Minibinder edits against a Maritimibacter STAS/SEC14 domain-containing protein

The binder covers a largely hydrophobic surface of the STAS/SEC14 domain-containing protein from Maritimibacter, formed by two helical stretches and the neighbouring strands and loops. It is a minibinder of 76 residues with three helices. All structures and changes in binding described here are predicted, not measured.

Target sequence: MIDTKLIGTTMTLTLDGVVEAQDVRATHEALETAFLGQSNLNLVVDMSDWTDMTEDAIHEDMALELKLLGKLGRIDRIALISDKNWIGAVANLFEPWLPGTEMCRFTTAARDEAQTWAMHKKDAA

Starting binder sequence: SMTPKEIAKKEVEEFFKKFEKFLEENKNDKDYGKFKYVYESLKKEMEDFFDDPKIDEEKVAKQAQDKVGAYFFALI

Here is the predicted structure of the unmutated complex.
């Protein structure tokens, strides 16, 4: 299950239990709709209660990646909430390939910090 | 000197070396099957991309970057 909530320019994706292909399709539709109303987005991806992803969901996610190609530069921040160590490793592996996007991994105990960080307005210098 | 395609290909090859290290470090993880599946799919995608005779040298670096970057969302 994936729940999506848009507040301002920040979309929170909450993964719960097993992620299925329907969940992936609905999430991509929510992202497309949000990009119609916003020039740039921040993402909070809460994976604290995520357990698994079906093979069909993995396939659907990869099939929909082409629709994101023109929008990757419009994602300013991604906060990743998980206690799984490999989440941080994956973020480090891919961050050089998402220029203009700041990524930060947070533990499940730091969920509120993740939200605040993703929504942060940069102070004027 | 190297062309933009040759530079991009070398950078993608270095990325795959890092991805292979990630796979080895996580070979006992319950999600390893997903990691391996995504790795193999991205590797094929990038091989097909660089083998395309109509590749545009002016866009190759950006296109490679976008393709690799999009696979982050497939892993998470």
């Amino acid at each position: 299950m994936i729940d999506t909530k848009l507040i301002g320019t920040t979309m929170t994706l909450t993964l719960d239990g097993v992620v299925e292909a329907q969940d992936v399709r609905a999430t991509h539709e929510a992202l497309e709709t949000a990009f119609l109303g916003q020039s740039n987005l921040n993402l909070v991806v809460d994976m604290s209660d995520w357990t698994d992803m079906t093979e069909d969901a993995i396939h659907e996610d990869m099939a929909l990646e082409l629709k994101l190609l023109g929008k990757l530069g419009r994602i300013d921040r991604i906060a990743l909430i998980s206690d799984k160590n490999w989440i941080g490793a994956v973020a480090n592996l891919f961050e050089p390939w998402l220029p203009g996007t700041e990524m930060c991994r947070f533990t499940t105990a730091a969920r509120d910090e993740a939200q605040t960080w993703a929504m942060h307005k940069k102070d004027a210098a | 000197s190297m062309t933009p395609k040759e530079i991009a290909k070398k950078e993608v090859e270095e990325f795959f070396k890092k991805f292979e290290k990630f796979l080895e470090e996580n070979k006992n993880d319950k999600d390893y099957g997903k990691f391996k599946y995504v790795y193999e799919s991205l590797k094929k995608e990038m091989e097909d991309f660089f083998d395309d005779p109509k590749i545009d040298e002016e866009k190759v670096a950006k296109q490679a970057q976008d393709k690799v970057g999009a696979y982050f969302f497939a892993l998470i």

Each variant is made from, and compared with, the parent sequence, meaning the best design so far. Edits are always to the binder.

Binding is evaluated for F to L at position 15 with L to Q at position 75, which together hurt predicted binding badly. In helix 1, F15 lies against target L93, F94 and W97, while L75 in helix 3 meets target V90 and F94. Both replacements lose F94, and glutamine brings a polar amide into a hydrophobic patch. Poorer burial of that patch is a likely cause, though the edits cannot be separated.

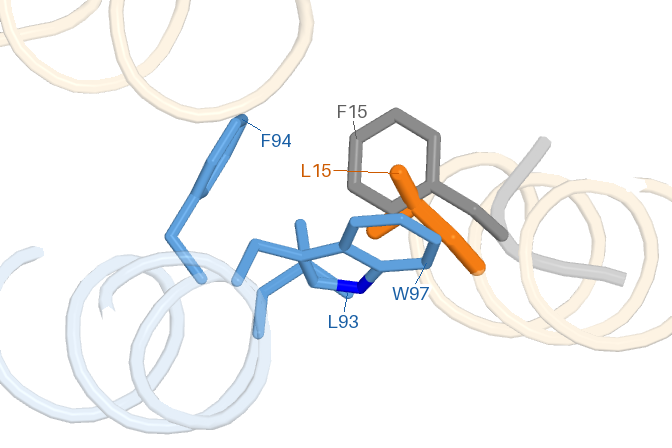
F to L at position 15 beside target L93, F94 and W97, with the old side chain gray, the new one orange and target residues blue. Throughout, dashed lines are the polar contacts of just the one model drawn; the discussion ignores those that don't recur across predictions.

The predicted effect of D to E at position 29 with Q to E at position 65 is neutral. In the loop after helix 1, the longer E29 rests on target W86, which aspartate only grazes. In helix 3, binder E65 keeps glutamine's contacts with target W97 and P99, as suits their similar shapes. Neither edit is kept.

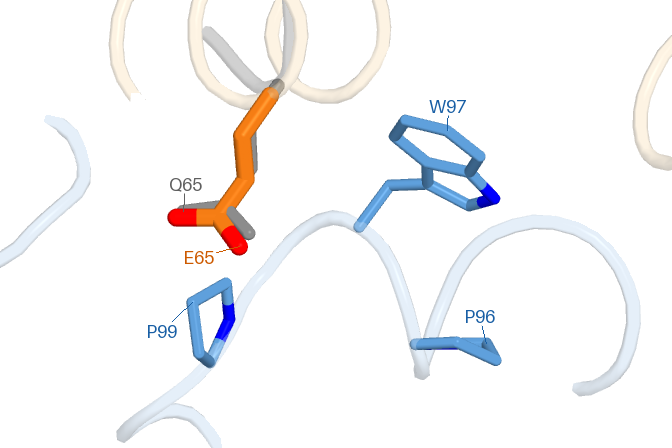
Q to E at position 65, with target P96, W97 and P99.

The variant with D to Q at position 31 and K to M at position 34 is predicted to be affinity-enhancing. Loop residue D31 sits near the like charge of target D52, whereas neutral Q31 hydrogen-bonds to D52 and lies against target W50. In helix 2, M34 keeps lysine's contact with target I58 but not W50. Binder K30 also ceases to sit near target K84. Relief of charge repulsion plausibly contributes, and both edits enter the parent sequence.

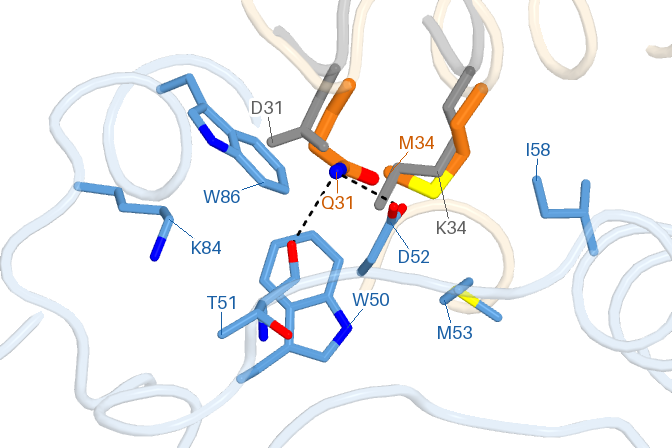
D to Q at position 31 and K to M at position 34, with target W50, D52, I58 and K84.

Computed affinity after F to H at position 15 with D to E at position 29 is essentially unchanged. H15 retains the contacts with target L93, F94 and W97 and adds a hydrogen bond to W97, suggesting that a polar ring can serve here. E29 again reaches target W86, while binder Q31 loses its bond to target D52. The parent sequence stands.

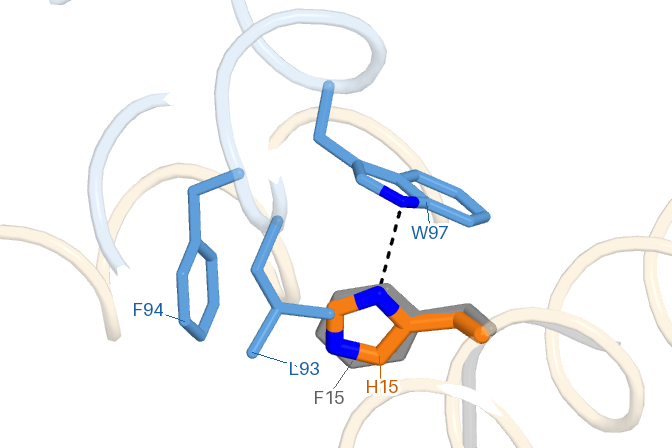
F to H at position 15, with target L93, F94 and W97.

Editing F to G at position 35 and F to N at position 73 greatly hurts modelled binding. Glycine has no side chain to replace the ring of F35 against target W86. F73 sits among target L68, L72, I75 and I78, but N73 leaves this cluster and hydrogen-bonds to target E65. That bond apparently cannot repay the hydrophobic packing lost at the two sites, and the edits are dropped.

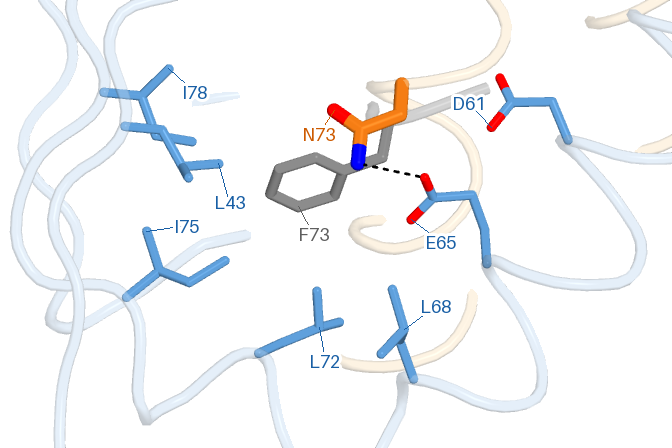
F to N at position 73, with target E65, L68, L72, I75 and I78.

The effect of A to I at position 70 with L to F at position 75 on predicted binding is positive. A70 touches only target E65, while isoleucine extends to L68, L69 and L72 as well. F75 keeps leucine's contacts with target V90 and F94 and adds W86. The backbone of binder A74 also gains a hydrogen bond to target E65. The larger side chains seem to fill available hydrophobic space around helix 3, and both are carried forward.

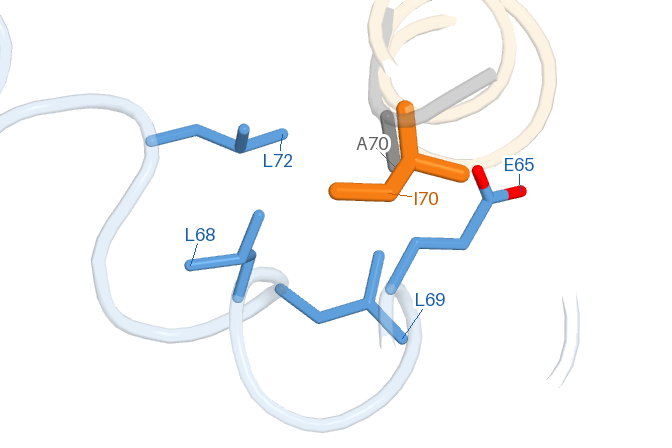
A to I at position 70, with target E65, L68, L69 and L72.

The variant with K to W at position 18 and Q to D at position 65 is predicted to be strongly affinity-lowering. In the parent sequence, K18 only brushes target L93, and Q65 lies against target W97 and P99. The variant cannot be placed reliably on the target, so there are no new contacts to explain the result. It is set aside.

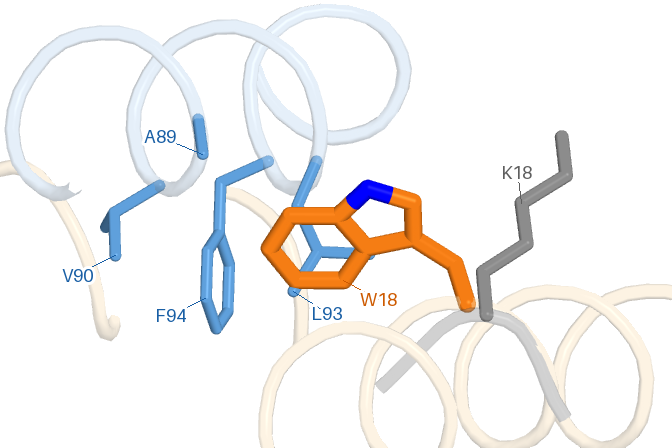
K to W at position 18, with the variant laid onto the earlier design's pose near target A89, V90, L93 and F94.

Expected affinity after Q to W at position 31 with I to M at position 76 is reduced. W31 spreads over target W50, T51, D52, K84 and W86 but gives up glutamine's hydrogen bonds to D52 and the T51 backbone. M76 keeps isoleucine's contacts with target V45 and M47 and adds L80. The wider contact may not compensate for covering polar groups without bonding to them. Neither edit is retained.

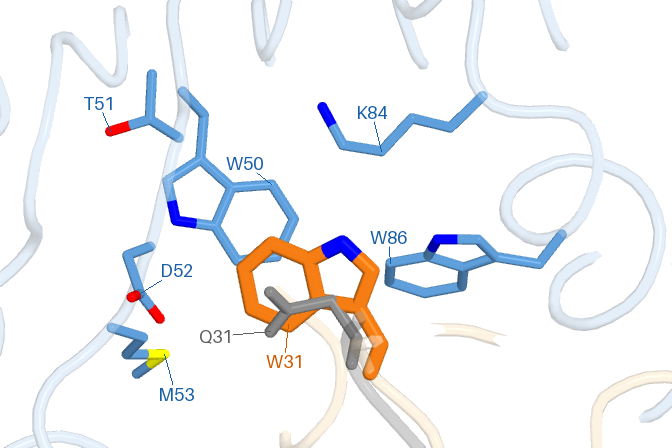
Q to W at position 31, with target W50, T51, D52, K84 and W86.

Binding is evaluated for F to Y at position 22 with Y to V at position 71, which are predicted to hurt it severely. Y22 keeps target A89 and V90 but exchanges W86 for L93. Y71 lies against target M62 and F94, whereas the short valine scarcely reaches F94. Lost aromatic packing is a plausible cause, and binder Q31 loses its hydrogen bonds too. The parent sequence is unchanged.

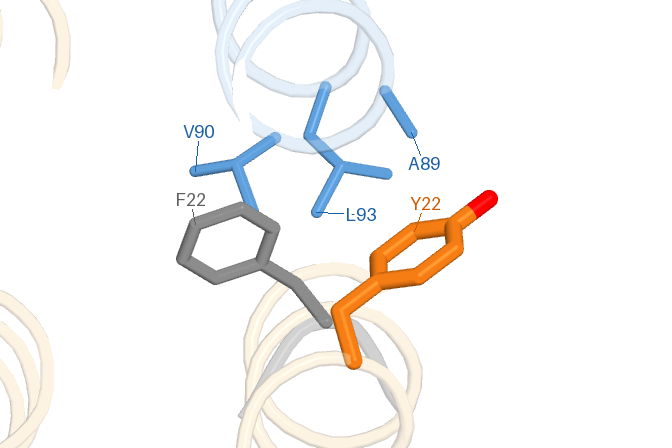
F to Y at position 22, with the old binder laid onto the new pose beside target A89, V90 and L93.

The computed effect of G to P at position 69 with Y to F at position 71 is strongly negative. G69 makes only glancing contact, while proline presses against target L72, W97 and L98. F71 keeps tyrosine's contacts with target M62 and F94. Proline lacks the backbone hydrogen that a helix uses for bonding, so it may distort helix 3, consistent with binder Q65 losing target P99 and binder I70 losing target L68. Both edits are discarded.

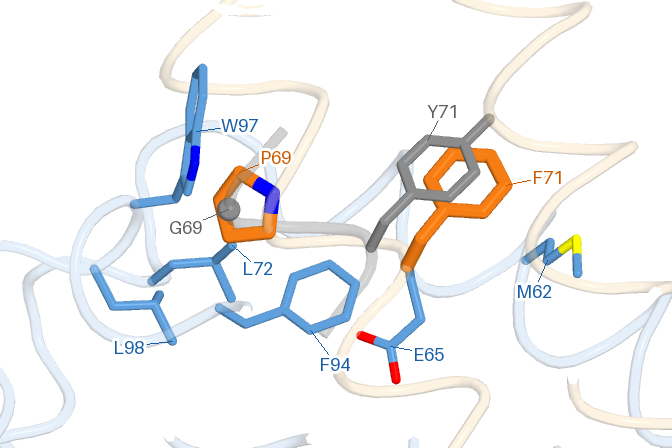
G to P at position 69 and Y to F at position 71, with target M62, L72, F94, W97 and L98.

The variant with F to L at both positions 19 and 73 is modelled as sharply affinity-lowering. L19 hardly reaches target L93, on which F19 rests. L73 gives up phenylalanine's packing with target L68, L72, I75, I78 and L98, and only skims D61, E65 and L68. Hydrophobicity alone therefore seems insufficient, with ring size or shape mattering at one or both sites. The phenylalanines stay.

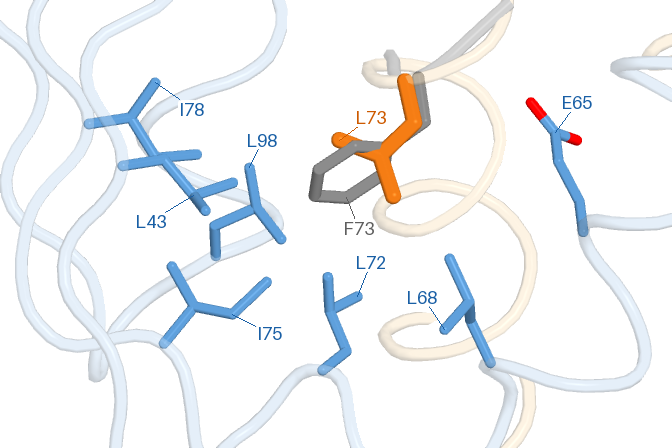
F to L at position 73, with target L68, L72, I75, I78 and L98.

Predicted affinity after F to Q at position 15 with Y to I at position 37 is about the same. Q15 loses target F94 but still touches L93 and W97, hydrogen-bonding to W97 and the L93 backbone. Y37 contacts target I58, H59 and M62 and bonds to H59, whereas I37 meets E55 and I58. Binder F19 picks up target F94, which may cushion the losses. The edits are not adopted.

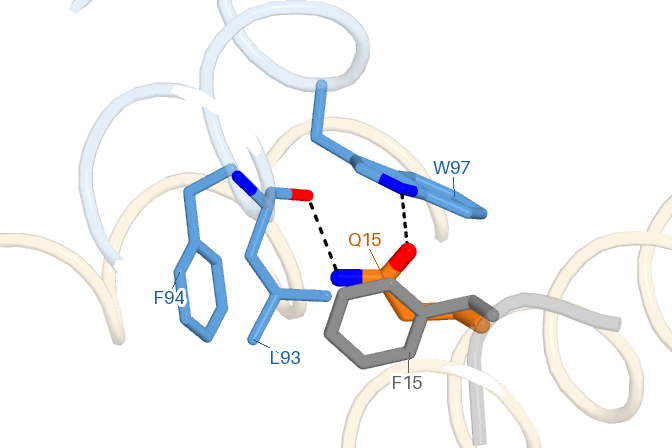
F to Q at position 15, with target L93, F94 and W97.

Editing F to K at position 19 and F to W at position 35 hurts computed binding greatly. The original rings rest on target L93 and W86, respectively. A charge beside leucine or extra bulk beside tryptophan could be disruptive, but the variant has no dependable bound structure against which to check either idea. The parent sequence is retained.

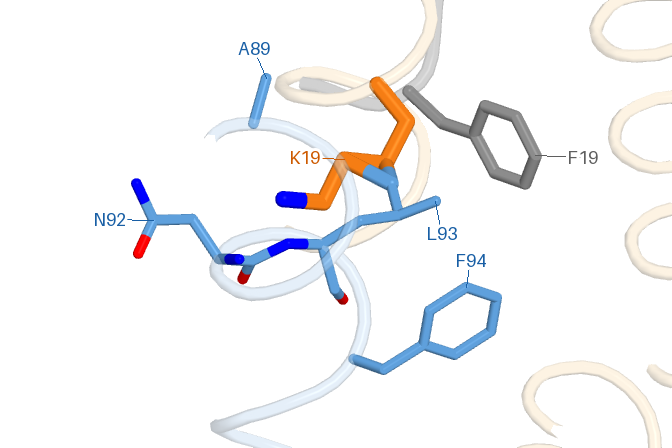
F to K at position 19, with target A89, N92, L93 and F94.

The modelled effect of M to S at position 34 with F to W at position 75 is strongly negative. Serine loses methionine's contact with target I58 and finds no lasting replacement. W75 keeps target W86 and V90 but loses F94, and binder F73 loses target L68. One side chain may be too small, the other too bulky, or both. Neither is kept.

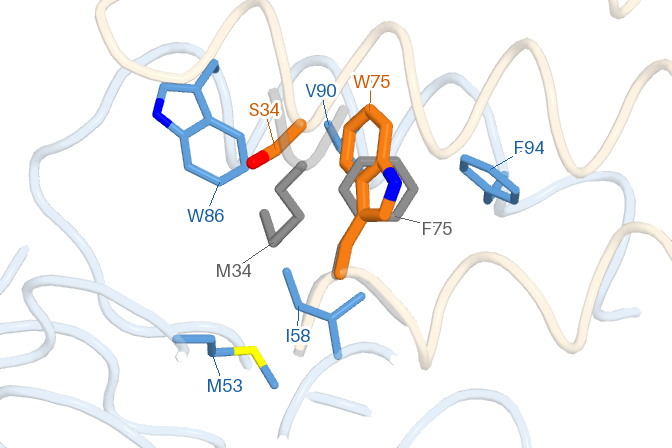
F to W at position 75 and M to S at position 34, with target I58, W86, V90 and F94.

The variant with E to R at position 11 and A to S at position 74 is computed to be affinity-enhancing. E11 only grazes target W97, while the longer arginine lies against it and hydrogen-bonds to the backbone of target P96. S74 preserves alanine's backbone bond to target E65 and adds another through its hydroxyl. Each edit supplies a donor for a nearby acceptor, which probably explains the gain. Both join the parent sequence.

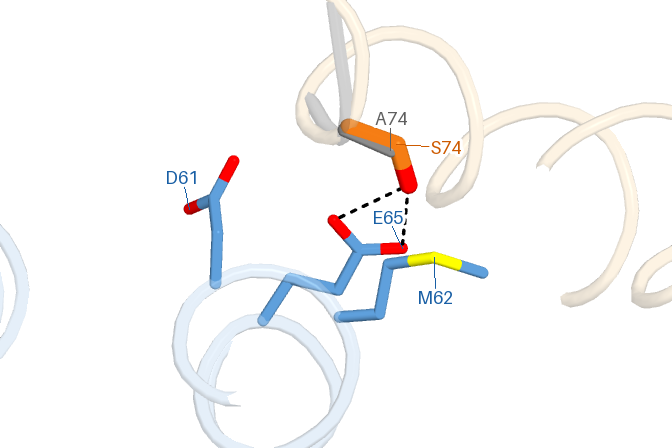
A to S at position 74, with target D61, M62 and E65.

Expected affinity after D to G at position 29 with I to L at position 76 is little changed. Glycine gives up only a faint contact with target W86, and leucine meets target V45 and M47 just as isoleucine does. The parent sequence stays as it is.

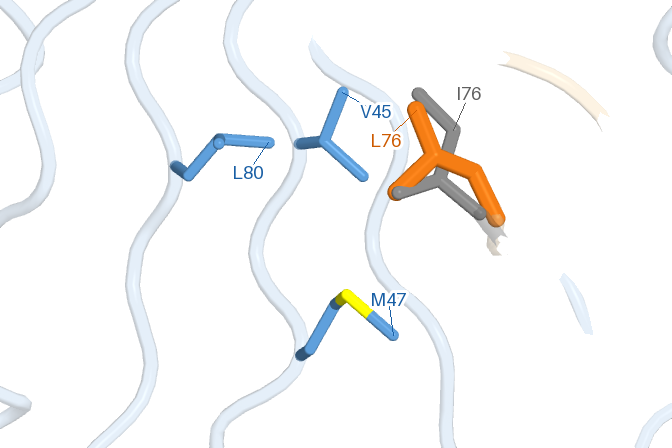
I to L at position 76, with target V45, M47 and L80.

The best design overall carries R11, Q31, M34, I70, S74 and F75, and is predicted to bind far better than the start.

Final binder sequence: SMTPKEIAKKRVEEFFKKFEKFLEENKNDKQYGMFKYVYESLKKEMEDFFDDPKIDEEKVAKQAQDKVGIYFFSFI

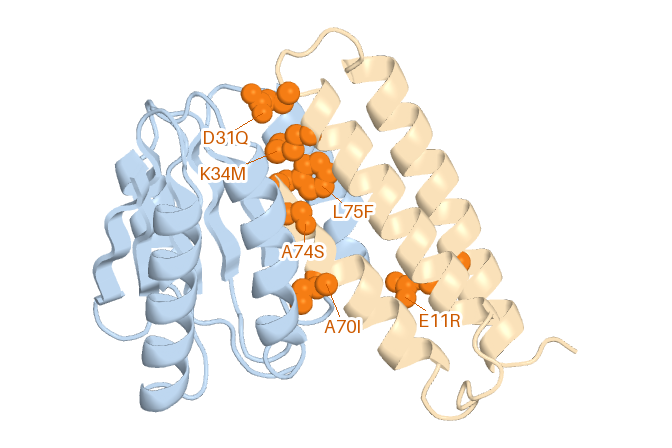
The whole final complex, with the target pale blue, the binder pale orange and side chains that differ from the start as orange spheres.

The predictions favor a binder whose helix 3 fills the target's hydrophobic surface with closely fitting side chains: isoleucine at position 70 and aromatic rings at 71, 73 and 75, alongside the unedited F72, which reaches the target's strands. Binder F19, F22 and F35 cover the target helix bearing W86 and L93, and binder M34 covers target I58. Around this core, the predictions favor hydrogen-bond donors: R11 for the target P96 backbone, neutral Q31 for target D52, and small S74 for target E65. Binder position 15 accepts histidine or glutamine, which both bond to target W97, and positions 29, 37 and 76 tolerate some change.

Because the edits come in pairs, these preferences are inferences. The predictions argue against shrinking the core aromatics or making them polar, placing an acid beside target D52, and putting proline in helix 3. Bulk alone is not favored either, since every variant that introduces tryptophan, at position 18, 31, 35 or 75, is predicted to bind less well.